# Reading a nanobody interface on a PRC-barrel protein

The surface our nanobody covers belongs to a PRC-barrel domain-containing protein from Methanobrevibacter. It consists mostly of strands and loops, where charged side chains lie among hydrophobic ones, with phenylalanines contributed by helices.

Target: MDMNDFLDMEVIDKEGQSIGKVDTVEFNEETGTINKIVIKLDKGIFSRAKETITFDQIKNIKDVVLLNIIVDMDK

Starting nanobody: QVQLQESGGGLVQPGGSLRLSCAASGFTLSEYDLYWVRQAPEKGLEWVSTILATGGRTYYKDSVKGRFTVSRDNAKNTLYLQMNSLKPEDAAQYYCAADKDTGYFEYDYRGQGTQVTVSS

Predicted complex (target, then binder):
Amino acid sequence: MDMNDFLDMEVIDKEGQSIGKVDTVEFNEETGTINKIVIKLDKGIFSRAKETITFDQIKNIKDVVLLNIIVDMDK
Amino acid sequence: QVQLQESGGGLVQPGGSLRLSCAASGFTLSEYDLYWVRQAPEKGLEWVSTILATGGRTYYKDSVKGRFTVSRDNAKNTLYLQMNSLKPEDAAQYYCAADKDTGYFEYDYRGQGTQVTVSS
């Protein structure tokens, strides 16, 4: 997988809600692992809302990002 | 030997249905999170659906919700994908994959795929 495939990867919360797509990724320089990802929320074509997800809130990353939290899309 | 083998692909008309099967040998499928992914020509892998080992929770890509159903038969050690209301954009090579303890971006096992073709 290359970085372009990870950017724009679909993000699904614990309850199966599609919340948006990966916008940016912050890596830990010492470990080479993910510290945070920023999600562009799917709140309509005019929304620029984003959510920051820390590594401990991620259940898994394969061809989709699955979260182990529920994201409140109404905030 | 450890193997995942997909079957059930074929040619179908738009609006038609197919059921894909993914038979596991050499390991117990129910212990794994299971994924369906697909690849159209000259495109990367696209996630389709997941069924978790714990609790059997299912997840779907938005464009297939309500049309596709993932399920698992533990007695047969087989994963299924029921695909209804098929569209031309669903045409792809479909792969099943299993993961329990592998790091991010990789699967423990992946099959060789089965082709789904949708044409009018």

Numbering runs sequentially along each chain, with no antibody scheme. Every structure here is computed, and every binding outcome is inferred from those models rather than measured.

At the start, the binder's CDR3 runs along target I61, K62 and D63 and reaches a hydrophobic patch formed by M1, F6, F55 and I61. CDR1 faces target K59, N60 and K62, while CDR2 meets the stretch from I12 to G16. Each variant is built on the best design so far, the template, and compared with it.

## CDR2 and the hydrophobic patch

Does Y59M+Y104L leave binding better or worse? Worse, the prediction says. In the template, CDR2's Y59 rests on target I12, G16 and L66 and hydrogen-bonds to the K14 backbone, while CDR3's Y104 lies against target F55 and I61. Both rings are removed, but the variant cannot be placed reliably, so its contacts are unknown.

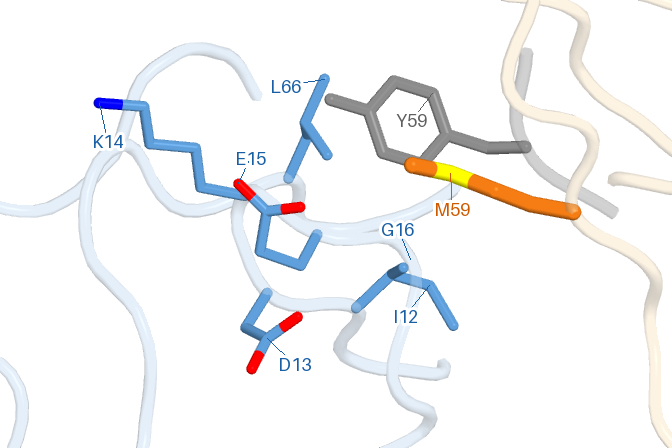
Y59M beside target I12, K14, G16 and L66, with the old side chain gray, the new one orange and target residues blue. Throughout, dashed lines are the polar contacts of just the one model drawn; the text follows the consensus of the predictions, so the two can differ.

Would R57S+F105D be a step backward? Yes, predicted binding worsens greatly. CDR2's R57 hydrogen-bonds to the target's K14 backbone, and CDR3's F105 nestles against target M1, F6 and I61. No dependable arrangement emerges for the variant, though a carboxylate would plausibly be costly to bury in that greasy patch.

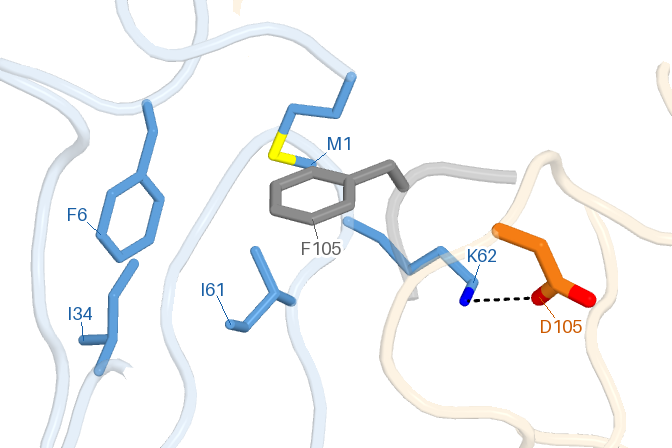
F105D near target M1, F6, I61 and K62.

How would you describe the outcome of D33G+R57F? Severely impaired binding, as modelled. Glycine cannot keep the salt bridge from CDR1's D33 to target K59, and phenylalanine lacks the hydrogen-bond donors of binder R57. Either loss could matter, but the new complex is too uncertain to tell.

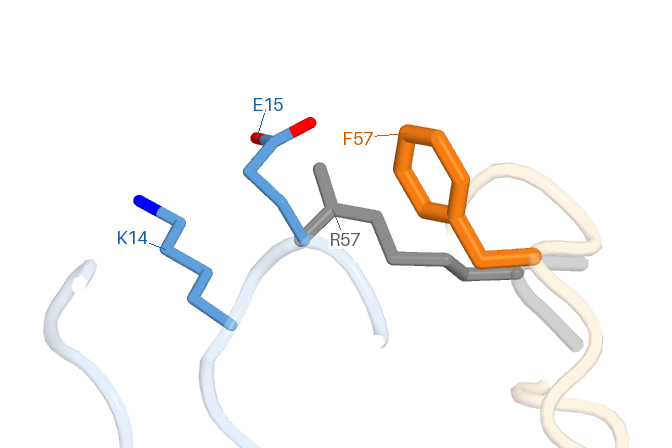
R57F next to target K14 and E15.

Should we worry that R57Q+Y59D might wreck binding? Yes, it is predicted to fall sharply. Both original CDR2 side chains hold the backbone of target K14. The variant has no trustworthy placement; perhaps aspartate is too short and polar to replace a ring lying on target I12 and L66.

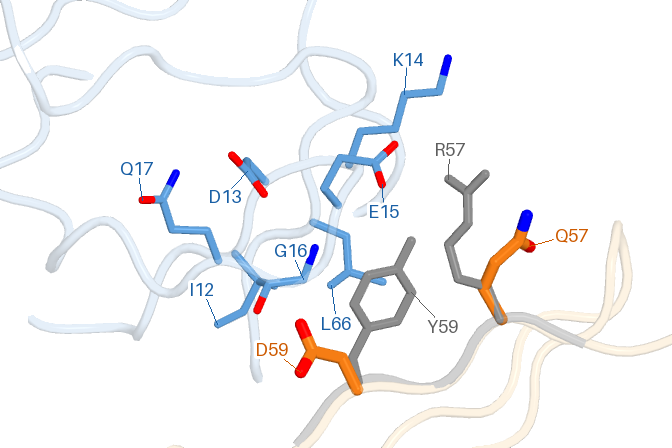
R57Q+Y59D laid onto the template's pose, by target I12, K14, E15 and L66.

## Around target K62 and D63

What does T50I+Y104R+E106I do to affinity? It raises the predicted affinity, and this variant becomes the template. In CDR2, T50 has no steady partner, whereas I50 grazes target V64 and L66. In CDR3, R104 gives up the tyrosine's packing on target F55 and I61 and bonds through its backbone to K62. I106 only brushes that lysine, losing the backbone bond of E106.

In the framework, W47 gains packing and a hydrogen bond with target E10, and V37 leaves target D63. Binder D62 loses a bond to target S18 but escapes the like charge of target D42. Reduced repulsion and a better hydrophobic match may help, though no single substitution can take the credit.

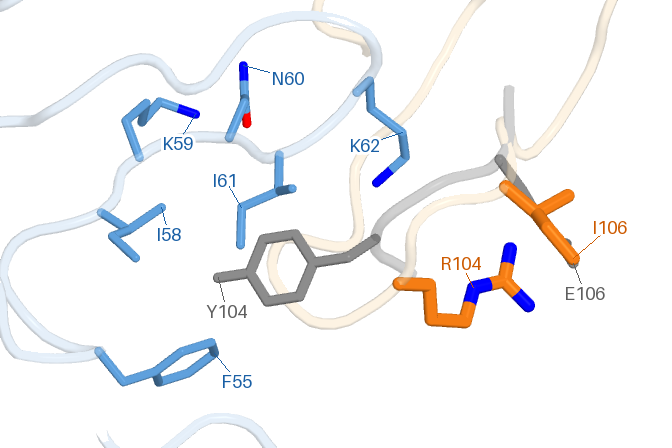
Y104R+E106I with target F55, I61 and K62.

Can we order L52D+Y107Q without fear of losing binding? No, a steep drop is expected. CDR2's L52 leans on target K59, while CDR3's Y107 covers target K62 and D63 and hydrogen-bonds to the latter. An acid near a lysine sounds attractive, yet no convincing complex results, possibly because both replacements offer less packing surface.

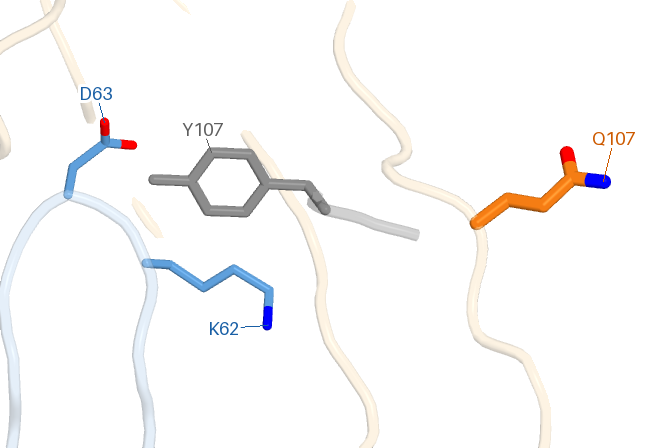
Y107Q overlaid on the template's pose beside target K62 and D63.

Is binding stronger or weaker with Y59F+I106D+Y107R? Weaker, by prediction. F59 keeps most of the tyrosine's packing but loses its contact and hydrogen bond with target K14. D106 gains a backbone bond to target K62, R107 trades the ring's contacts for a salt bridge to target D63, and binder V37 returns to D63. Apparently these gains do not repay the losses.

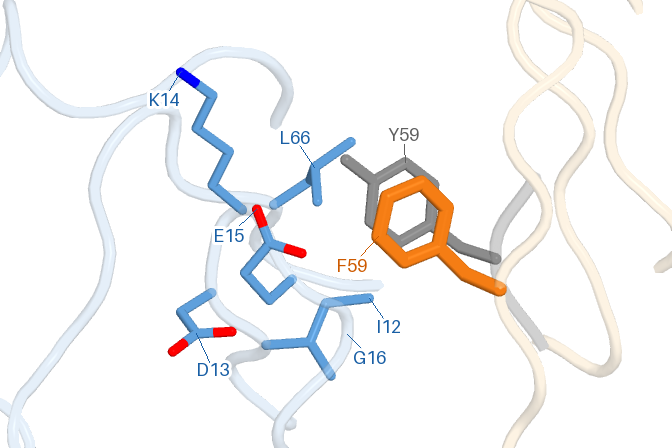
Y59F among target I12, K14, G16 and L66.

Does L52H+Y107K set the binder back? Yes, a long way in computed binding. It replaces the leucine resting on target K59 and the tyrosine spanning target K62 and D63. Lysine might pair with D63, but it would also approach a positive K62; without a reliable structure, that remains conjecture.

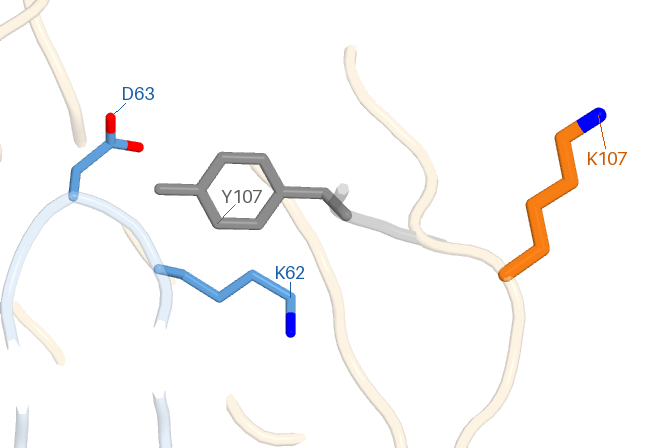
Y107K superimposed on the template's pose at target K62 and D63.

## CDR1 and the middle of CDR3

How should we characterise Y35F+R104P? As improved binding in the model, so both substitutions join the template. CDR1's F35 still lies against target K62 but drops the hydrogen bond to N60, which binder D33 also releases. P104 exchanges arginine's backbone bond to target K62 for packing on F55 and I61.

Binder G103 and F105 gain backbone bonds to target K62 and I61 respectively, and binder V37 regains target D63. Proline may steady CDR3 in a suitable shape, although its effect cannot be separated from that of Y35F.

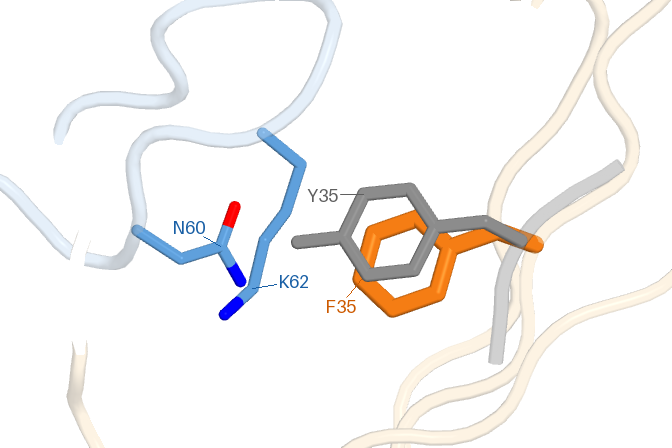
Y35F alongside target N60 and K62.

Is there reason to be nervous about I50T+G103S+F105D? Yes, predicted binding is far poorer. In the template, I50 skims target V64 and L66, G103 bonds through its backbone to target K62, and F105 occupies the hydrophobic patch. The variant's position is unresolved, but charge at 105 is again a reasonable suspect.

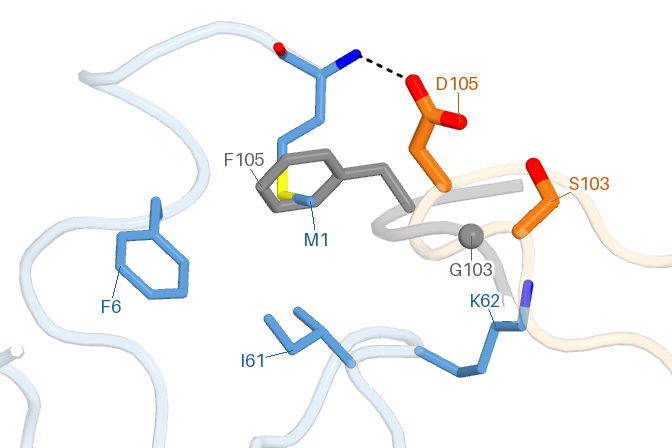
G103S+F105D with target M1, F6, I61 and K62.

Which way does F35Y+R57S+F105S move affinity? Far down, according to the prediction. Y35 recovers its bond to target N60, but S57 has no steady contact, whereas the template's R57 holds target E15 by packing, a salt bridge and a hydrogen bond. S105 bonds to target K62 and abandons M1, F6 and I61. The new hydrogen bonds seem poor compensation for two large side chains.

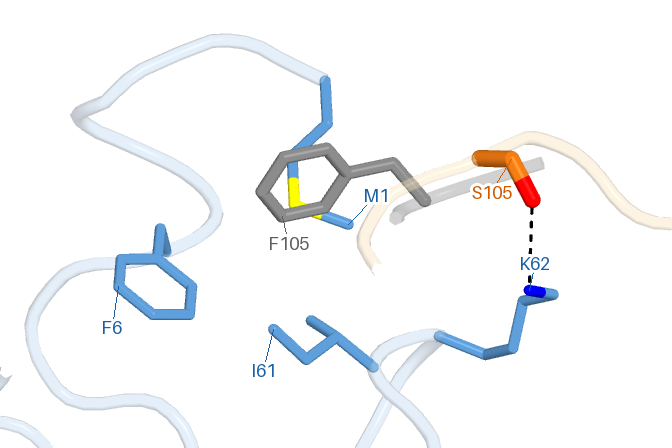
F105S near target M1, F6, I61 and K62.

Could we adopt Y59F+F105P and count on keeping binding? No, it is expected to drop heavily. F59 preserves its packing but has no hydroxyl for the target's K14 backbone. P105 touches only target M1, losing F6 and the backbone pairing with I61, and binder G103 and P104 also shed contacts. Proline lacks an amide hydrogen, which may explain the broken pairing.

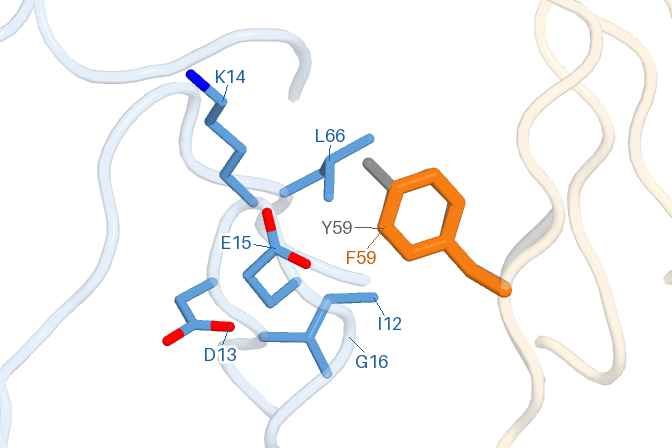
Y59F against target I12, K14, G16 and L66.

## Near target K59 and L66

Will D33Y+F35T+P104I bind better or worse than the template? Much worse, as computed. D33 pairs with target K59, F35 rests on target K62, and P104 meets target F55 and I61. A charge, an aromatic ring and a backbone restraint disappear together, and the model is too uncertain to apportion blame.

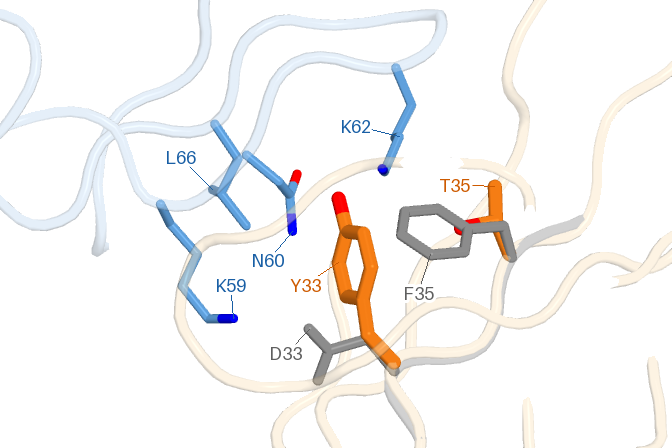
D33Y+F35T laid onto the template's pose near target K59, N60 and K62.

Would we lose ground with I50V+L52F+D99E? Yes, a great deal of predicted binding. I50 lightly meets target V64 and L66, L52 lies on target K59, and CDR3's D99 forms a salt bridge with target K62. Each substitution keeps its broad chemical class, yet no credible docking results, suggesting that shape or reach matters at one or more of these sites.

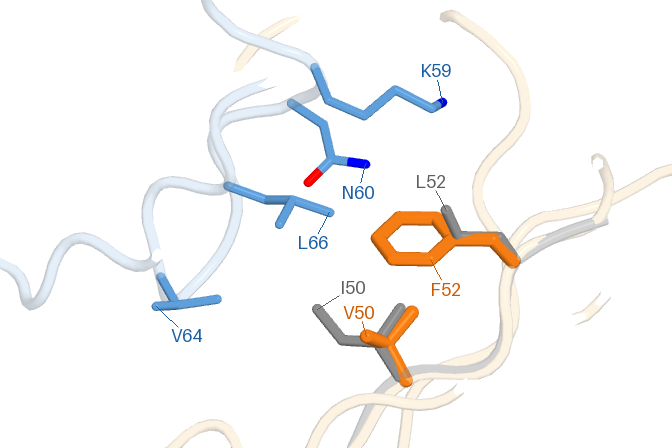
I50V+L52F overlaid on the template's pose by target K59, N60, V64 and L66.

What outcome would you assign to D33Q+Y59F+F105L? Strongly impaired binding is predicted. Q33 merely grazes target K59 and N60, without the salt bridge, and F59 loses the bond to target K14. L105 keeps target M1 and I61, including the backbone pairing, but misses F6, while binder P104 lifts off target F55 and I61. Hydrophobic character alone may be insufficient at 105.

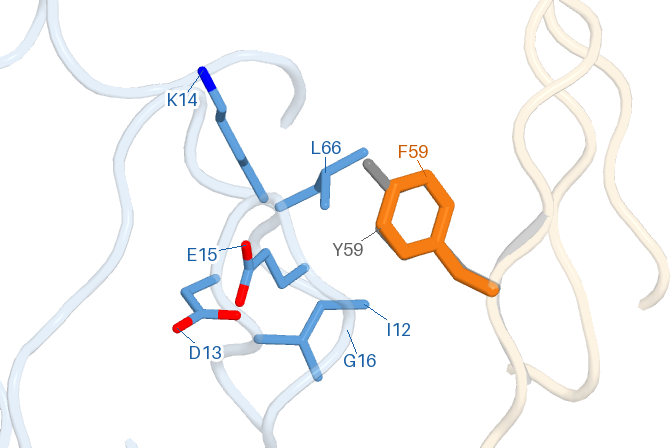
Y59F beside target I12 through G16 and L66.

## The target's loops and the length of CDR3

Should Y59V+Y107R concern us? Yes, modelled binding is far weaker. The shorter V59 retains target I12 and G16 but loses K14 and L66. R107 stays against target K62 and turns the hydrogen bond with D63 into a salt bridge.

Elsewhere, binder L52 and D99 gain contacts, but binder F35, K61 and P104 lose their holds on target K62, E10 and I61 respectively. The new charge pair apparently cannot offset this wider disturbance.

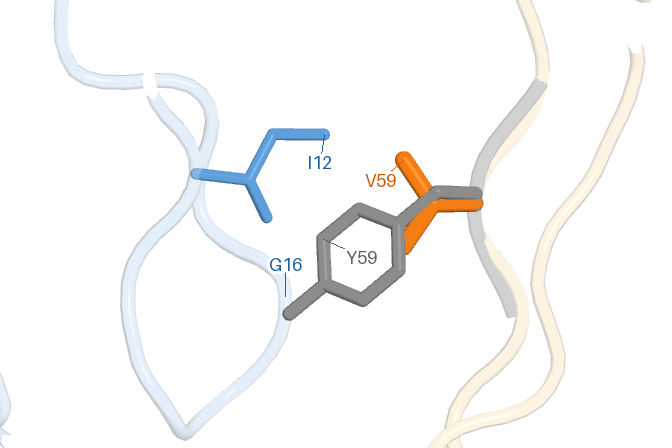
Y59V with target I12 and G16, the old binder laid onto the new pose.

What happens to affinity with D33N+F105D+I106E? The predicted affinity falls steeply. N33 lets go of target K59, D105 leaves the hydrophobic patch for a salt bridge with target K62, and E106 loses the backbone bond to that lysine. Binder T102 picks up target I58 and K59, but this seems too little to replace the lost contacts.

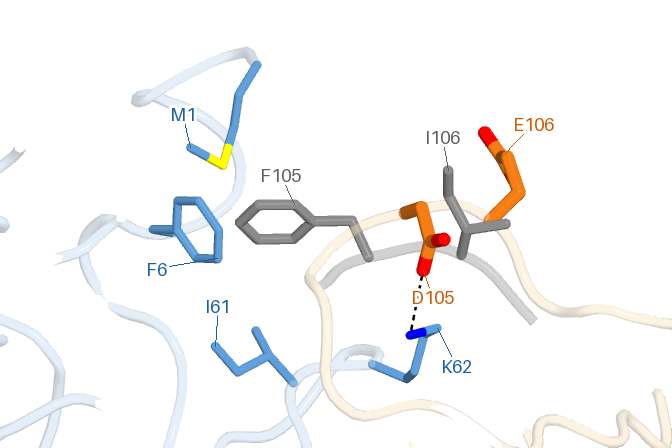
F105D+I106E among target M1, F6, I61 and K62.

Is G103I+Y107W safe to order if we want to keep binding? No, a large loss is expected. G103 bonds through its backbone to target K62, and Y107 lies on that lysine while bonding to target D63. The variant finds no reliable placement. Isoleucine may disfavor the turn that glycine allows, and tryptophan is bulkier than tyrosine and lacks its hydroxyl.

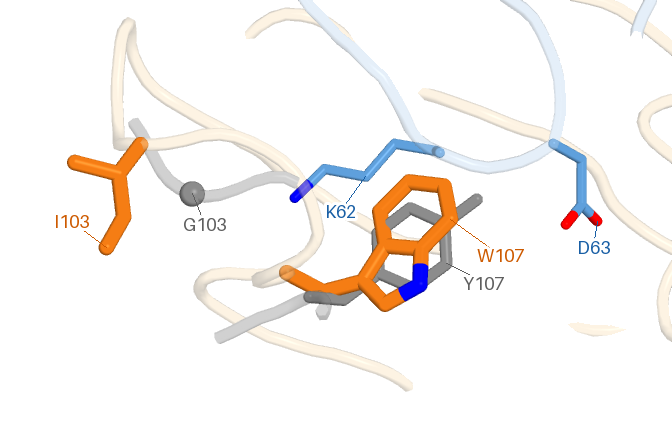
G103I+Y107W next to target K62 and D63.

## The whole interface

The best design carries Y35F+T50I+Y104P+E106I. It is predicted to bind far better than the starting nanobody, with moderate confidence in the modelled interface.

Its sequence: QVQLQESGGGLVQPGGSLRLSCAASGFTLSEYDLFWVRQAPEKGLEWVSIILATGGRTYYKDSVKGRFTVSRDNAKNTLYLQMNSLKPEDAAQYYCAADKDTGPFIYDYRGQGTQVTVSS

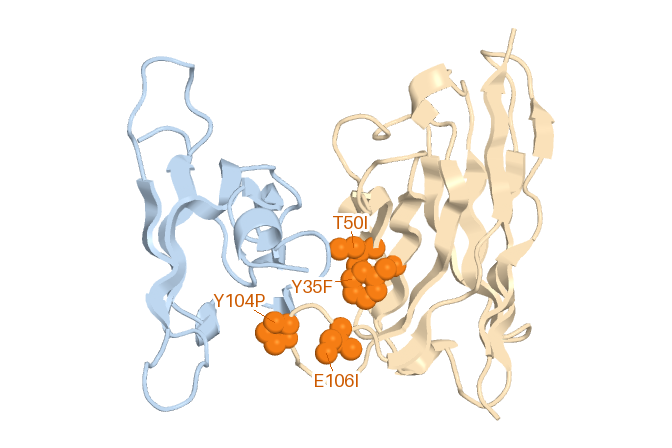
The whole final complex, target pale blue and binder pale orange, with side chains that differ from the start as orange spheres.

So what does this target want? Since substitutions always come in groups here, each positional preference is an inference. The predictions favor phenylalanine at binder 105, covering target M1, F6 and I61 while its backbone pairs with I61, preceded by glycine at 103 and proline at 104. In CDR2 they favor tyrosine at 59, offering both a ring and a hydroxyl to the loop around target K14, with arginine at 57 for target E15 and isoleucine at 50 near target V64 and L66.

Each of two target lysines is best met by an acid plus a packing surface: binder D33 and L52 for K59, and binder D99 and F35 for K62. Binder Y107 spans target K62 and D63, I106 contributes a backbone bond, and framework W47 covers target E10, I12, D63 and V64.

The predictions argue against polar residues or proline at 105, removing the hydroxyl or ring at 59, neutralising 33, and trading tyrosine at 107 for a positive charge. On this surface, they favor keeping aromatic packing and backbone hydrogen bonds over exchanging them for a new salt bridge.